The target is the DNA repair protein RecO from Candidatus Shapirobacteria.

Target sequence: MRAYKTEGIILKRSNYGEADRLLTIFTKNHGKLRVIAKGVRRITSRRGGNLELFNDVNVYLNCGKNLDSLSEVEVINSFSNWRKDIKSVGVAYYLCELVDKLTAEGQEHYQVFKLLVNSLSRLSERNYTELVVNFEKELITELGFGVPENLKDSQKSLKDYIEQITEKKITSPKIIREIW

Starting minibinder: QESSDAEKKVWLKIFEKLLKAFQKAIEEFEEAEEEGGDEDEEDEEDFEDEMEMYRDLMFVVYEKINQ

Backbone model:
């Protein structure tokens, strides 16, 4: 098959050349994918706004030798109800960074996908501390790590634990506390 | 009018915090490069992702200040 369609969350993006972007999309059933979106940085691009960070999208992808390429995108949820709230945006960055840094490309994580979609949808409820702590616990449980009993109710302790077991630096939590 | 001024003060304070964090992140990255550490493509991607985050957050605050 040379083309396929999948639902996914846009976790991160980077510039590629003059007019393109490299996207990391956490998909429902195809794992985390890195794909190229051509022409989306042009001022006249109609697809650029559909590929904003955190969007829940359906993407139509063409298989490539190294990278799949984006041919179409449909927005399922742009999360417009919290995009203007700085705390929600900060938390969204944190949740997506966790998923990106803790998951491998191409490894299917359907339960993590559902967790991410549900958590992003609930940012408008503004119960950030409980949402983040629950997300961290469920994420590391789904990824096969144990959650030490003495760390379960502390966002700081869970973030520190996550950095220890993954050996990854997680940058978003510091800024979230300063916005809070 | 006073409420508008008070709101702008809160947002300006948040913007200053974001700017300080942005500047600190740049300083930390530059110090790591000057020490001759083993910087690779992943470290540069992490830095670029962090910079994009700060710029996006500062832009959200900027829009609040100018609404």

All structures and binding outcomes here are predictions from modeled target–binder complexes, not measurements.

## Variant 1: L57E

L57, on the binder's second helix, packs against the target's V89 and I175. With L57E, the binder is predicted to bind more loosely than the starting design. No reliable pose emerges. A charged carboxylate is probably a poor substitute for leucine between these nonpolar side chains.

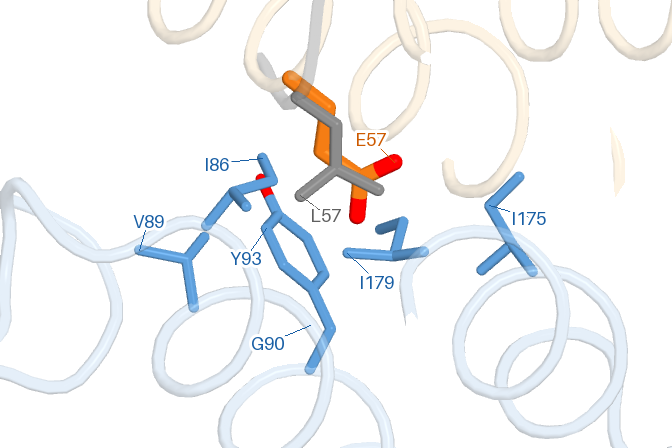
L57E laid onto the earlier pose near target V89 and I175, with the old side chain gray, the new one orange and target residues blue. Dashes in these pictures mark polar contacts in a single prediction; the description keeps to bonds found in a majority of the models.

## Variant 2: V60A

The binder's V60, also on helix 2, rests against target I86. For V60A, the computed call is worse. The model cannot place the binder with confidence, perhaps because alanine is too small to reproduce valine's fit against I86.

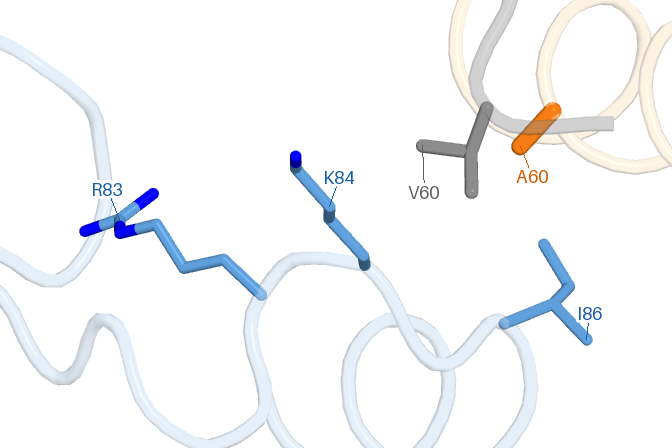
V60A beside target R83, K84 and I86.

## Variant 3: E42P

E42, on binder helix 2, forms a salt bridge with target K168. E42P leaves the binder's predicted hold about as it was. Proline makes no lasting target contact, which suggests the salt bridge is dispensable. The starting design remains the best design so far.

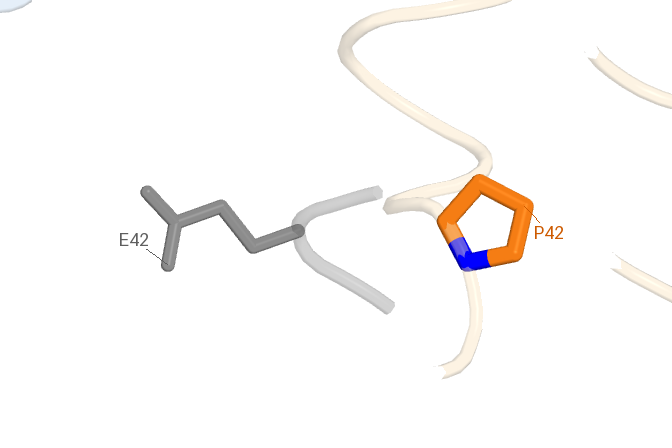
E42P with the old binder laid onto the new pose, and no target residue close enough to draw.

## Variant 4: L57I

This edit swaps binder L57, which lies against target V89 and I175, for its isomer. L57I is predicted to bind more loosely, and its pose is uncertain. Isoleucine is just as nonpolar but branches closer to the backbone, so shape seems to matter here along with hydrophobicity.

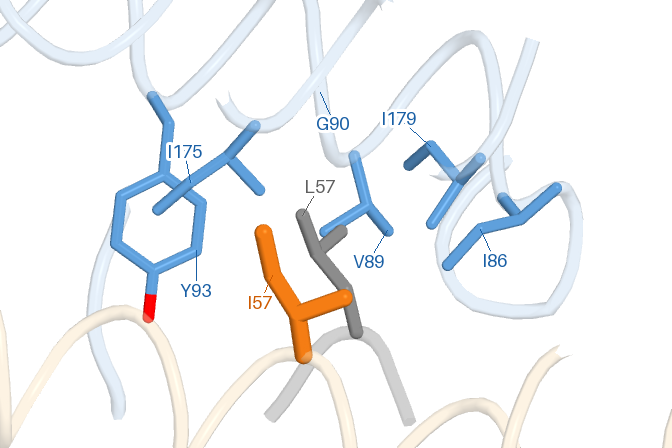
L57I among target I86, V89, I175 and I179.

## Variant 5: K17H

K17, on the binder's first helix, only grazes target E178. The prediction for K17H comes out worse, with no dependable pose. Histidine is shorter and mostly uncharged, and may lack the reach to engage this part of the target.

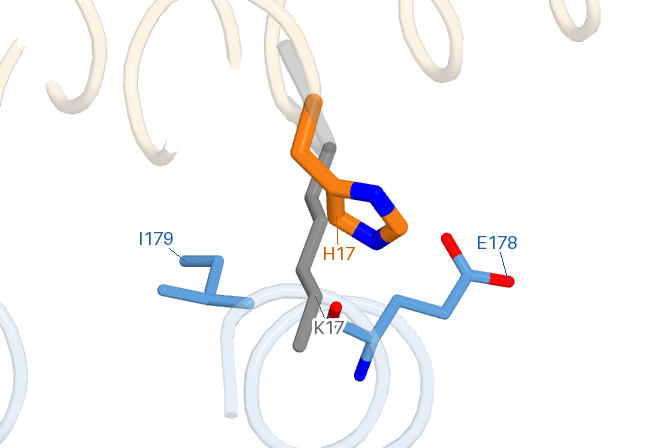
K17H near target E178 and I179.

## Variant 6: E52S

E52, on binder helix 2, pairs with target R13 in a salt bridge. E52S leaves the modeled hold essentially unchanged and is not kept.

S52 makes a backbone hydrogen bond with target Y93. Binder E41 now pairs with target R34, and binder D46 replaces D49 as the partner of target K12, though it also nears the like-charged target D100. Neighboring acids may be compensating for the lost pair.

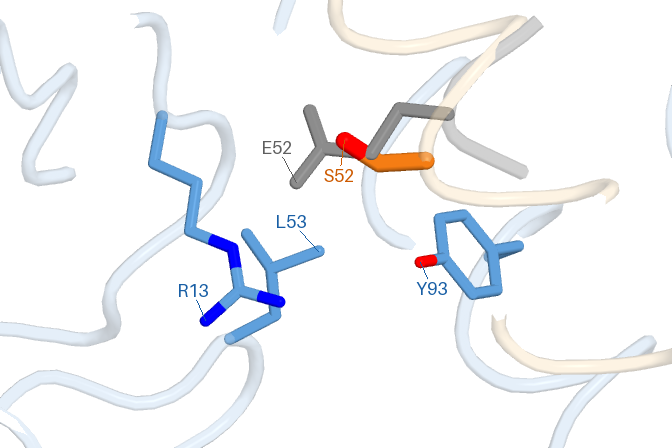
E52S with target R13, L53 and Y93.

## Variant 7: K64E

K64, late in binder helix 2, brushes target K84. K64E is predicted to bind more loosely and yields no trustworthy pose. An acid might be expected to suit a nearby lysine, so the contacts do not explain this result.

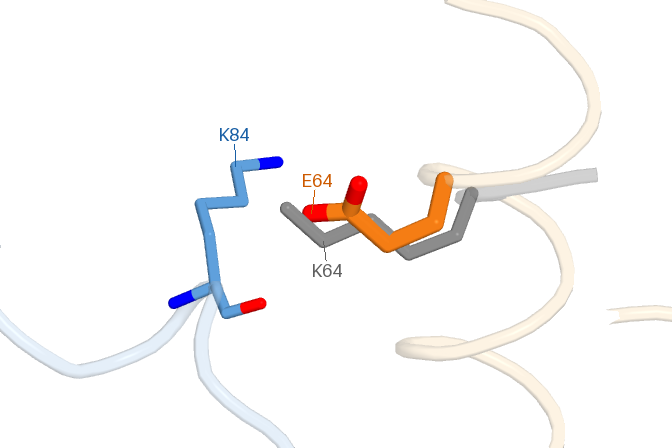
K64E near target K84.

## Variant 8: D56W

D56, on binder helix 2, both hydrogen-bonds to target Y93 and packs against it. For D56W, the computed call is worse. The binder has no well-defined placement, and the likeliest reason is that tryptophan is too bulky for the space beside Y93.

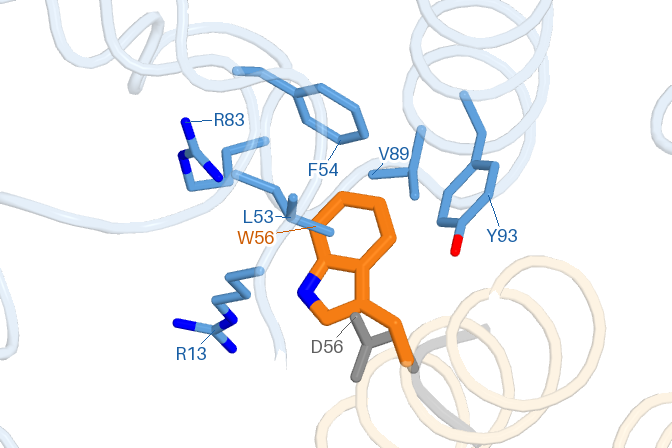
D56W with target R13, F54, V89 and Y93.

## Variant 9: W11M

W11, on binder helix 1, leans on target I86. W11M leaves the predicted hold tighter, and this variant becomes the best design so far.

M11 has no persistent target contact, so new packing does not account for the gain. Removing the large ring may let the binder settle more easily around I86.

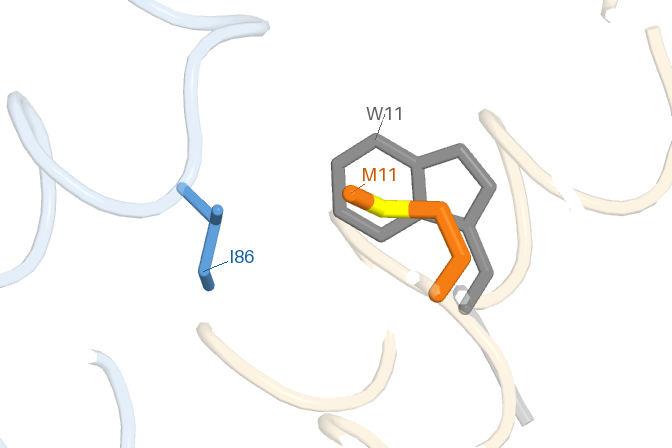
W11M beside target I86.

## Variant 10: D56L

With M11 in place, leucine replaces binder D56, the hydrogen-bond partner of target Y93. D56L is predicted to bind much like the best design so far and is not carried forward.

L56 packs against target F54 and V89. Binder D46 gains a salt bridge to target K101, while binder D49 makes a backbone hydrogen bond with Y93 and approaches the like-charged target D100. Binder E28 loses target K169, and binder E50 leaves target T171. Modest nonpolar packing apparently can stand in for the aspartate's hydrogen bond.

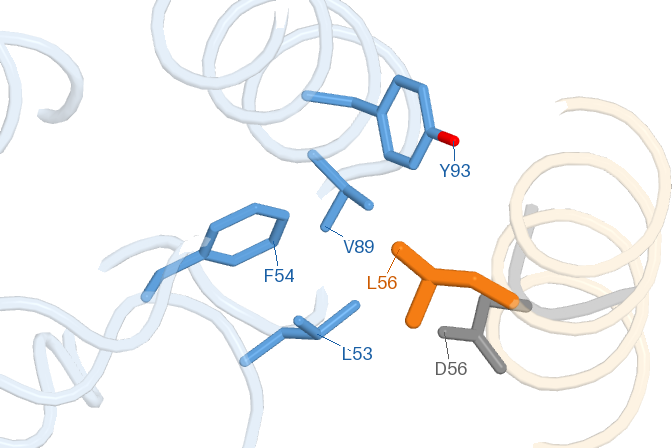
D56L with target L53, F54, V89 and Y93.

## Variant 11: E42W

Binder E42, still paired with target K168, now becomes tryptophan. The computed call for E42W is no real difference, and E42 stays. W42 finds no steady partner, and the bridge from binder E28 to target K169 also disappears. With proline and tryptophan both tolerated, position 42 probably lies outside the essential interface.

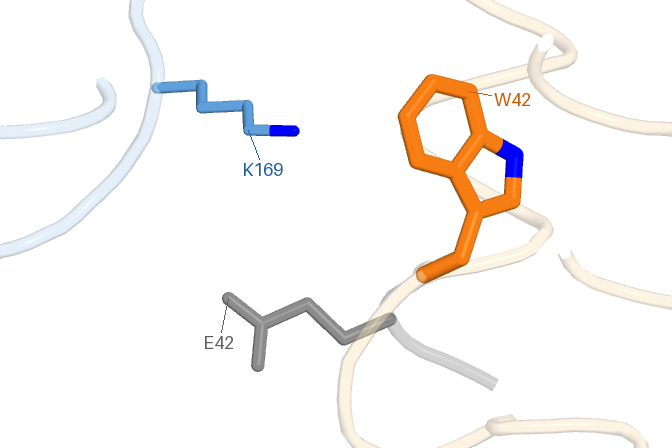
E42W near target K169, with the old binder laid onto the new pose.

## Variant 12: D56W

Tryptophan again replaces binder D56 against target Y93, this time alongside M11. D56W leaves the predicted hold looser than that of the best design so far, without a reliable pose. Since leucine is tolerated, size is a more plausible cause than loss of the acid.

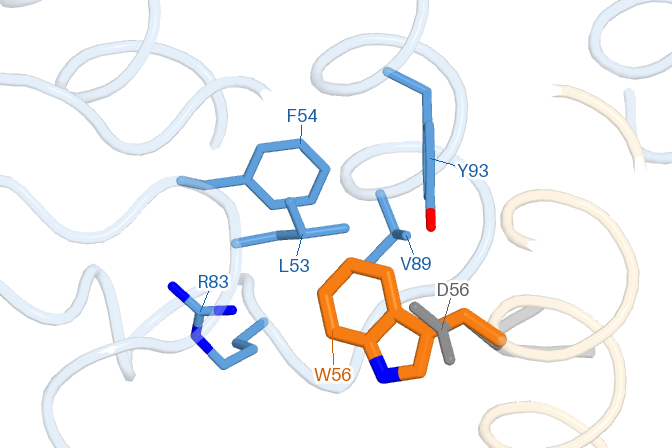
D56W with target F54, R83, V89 and Y93.

## Variant 13: K17R

Binder K17, in only glancing contact with target E178, becomes arginine. K17R is predicted to bind far more tightly. The design with M11 and R17 is now the best design so far.

R17 hydrogen-bonds to the backbone of E178, and binder A21 packs against the same residue. Binder D46 and E50 gain salt bridges to target K101 and K174, respectively. Binder L18 and L57 come off target I175, and binder E28 loses target K169. Arginine's long reach and multiple hydrogen-bond donors, which histidine cannot match, may anchor helix 1 and reseat the wider interface.

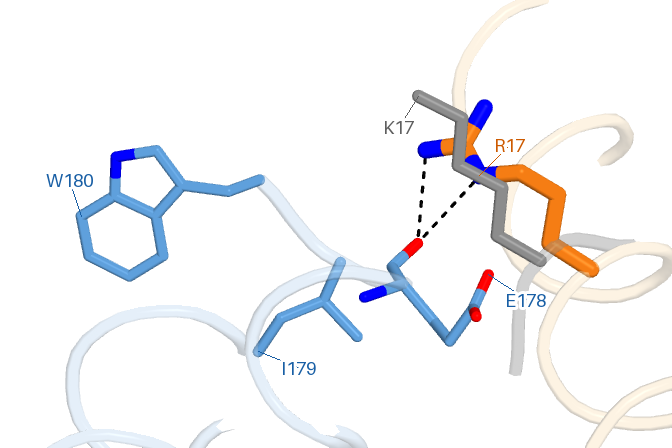
K17R with target E178, I179 and W180.

## Variant 14: L18N

L18, next to R17 on binder helix 1, now packs against target E178 and I179. For L18N, the computed call is far worse, and the model finds no convincing pose. A short polar amide probably cannot cover I179 as leucine does.

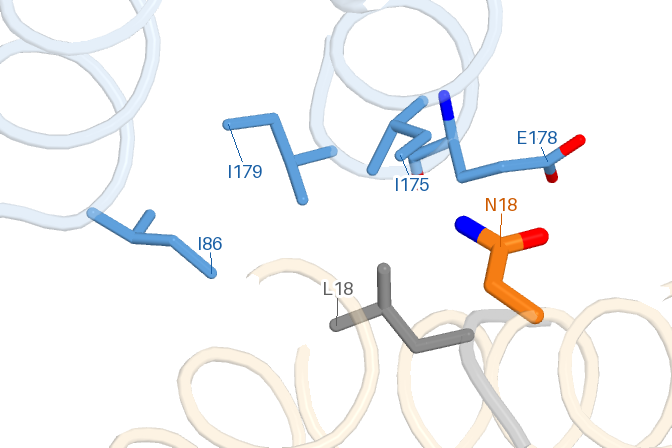
L18N laid onto the earlier pose near target I175, E178 and I179.

## Variant 15: A21Y

A21, a turn further along binder helix 1, sits against target E178. A21Y leaves the predicted hold much looser.

Y21 packs on target I179, and binder E63 gains a salt bridge to target K84. However, binder R17 loses its hydrogen bond to E178, binder E50 loses target K174, and binder L57 leaves I179. The large ring likely disrupts the close approach that alanine allows.

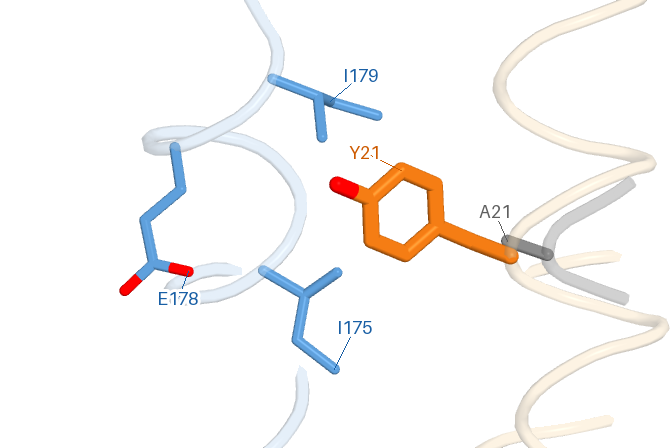
A21Y with target I175, E178 and I179.

## Variant 16: D46N

D46, on binder helix 2, forms a salt bridge with target K101. D46N is predicted to bind about as tightly as the best design so far and is not adopted. N46 hydrogen-bonds to K101 and packs against target T171, so a neutral polar partner seems sufficient here.

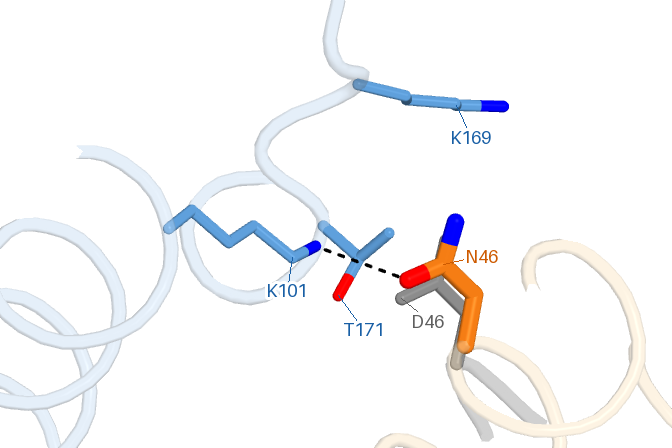
D46N with target K101, K169 and T171.

## Variant 17: M53Q

M53, on binder helix 2, nestles among target Y93, S172, I175 and I176. The computed call for M53Q is far worse.

The binder adopts a different pose, in which Q53 merely skims target K137. Glutamine is close to methionine in length, so its polar tip is the likely mismatch with this mostly nonpolar pocket.

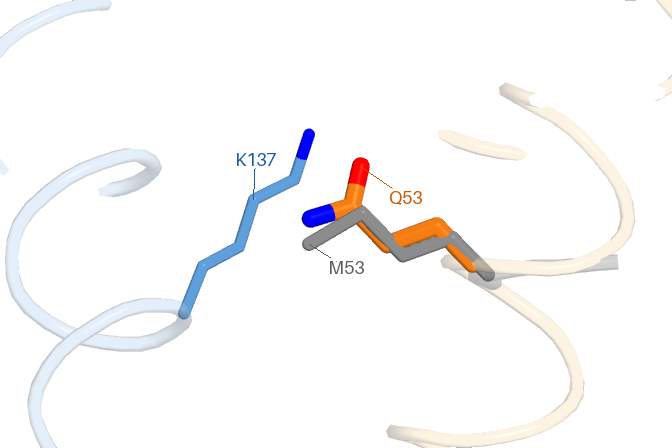
M53Q near target K137, with the old binder laid onto the new pose.

## Variant 18: V60I

Binder V60 now packs against target K84 and I86. V60I leaves the predicted hold much looser.

I60 contacts target I86 and V89, and binder K64 hydrogen-bonds to the backbone of K84. Meanwhile, binder E50 loses target T171 and binder L57 loses target I179. The extra carbon may shift helix 2 out of its seat. Since alanine also fares worse, this site appears closely matched to valine's size.

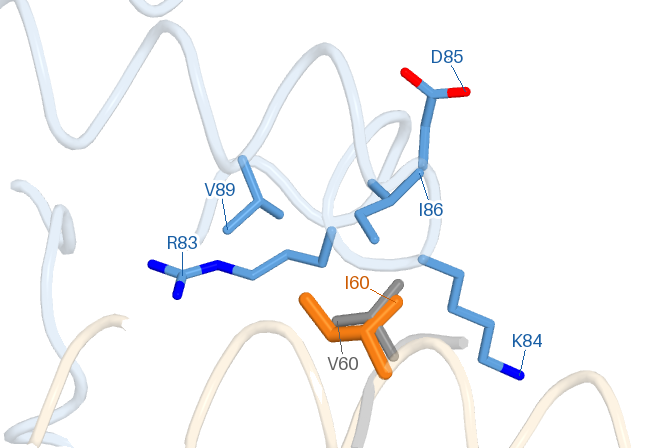
V60I with target K84, I86 and V89.

## What the predictions favor

The best design overall carries W11M and K17R. It has a confidently modeled interface and is predicted to bind far more tightly than the starting design.

Final sequence: QESSDAEKKVMLKIFERLLKAFQKAIEEFEEAEEEGGDEDEEDEEDFEDEMEMYRDLMFVVYEKINQ

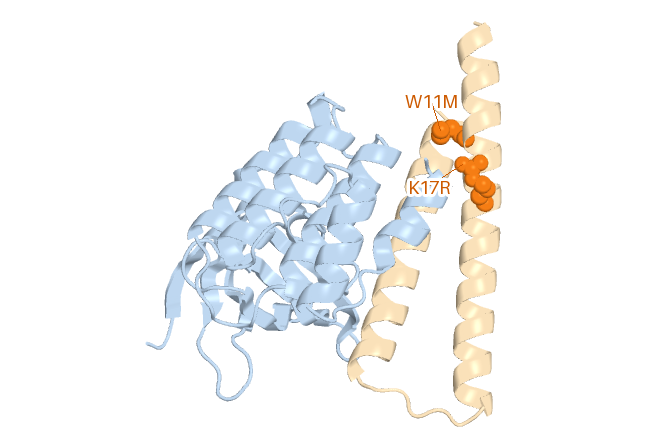
The final complex, with the target pale blue, the binder pale orange and the side chains changed from the start as orange spheres.

The predictions favor a closely fitted nonpolar core. On binder helix 2, methionine at 53 fills the pocket around target Y93, I175 and I176. Leucine at 57 meets target I86, V89 and I179, and valine at 60 rests on K84 and I86. Binder Y54 and V61, both untested, add packing on I175 and I86, respectively.

On binder helix 1, the models favor arginine at 17 to reach the backbone of target E178, leucine at 18 against I179, and a small alanine at 21. Methionine is preferred to tryptophan at 11.

Around this core, binder acids meet target K12, R13, K101 and K174. Those tested, at 46 and 52, can give way to neutral polar residues with little predicted change. Position 42 is permissive, and 56 accepts aspartate or leucine.

The predictions argue against polar or charged replacements at binder positions 18, 53 and 57, bulky rings at 21 and 56, histidine at 17 and glutamate at 64. Even small changes of shape or size at 57 and 60 are disfavored.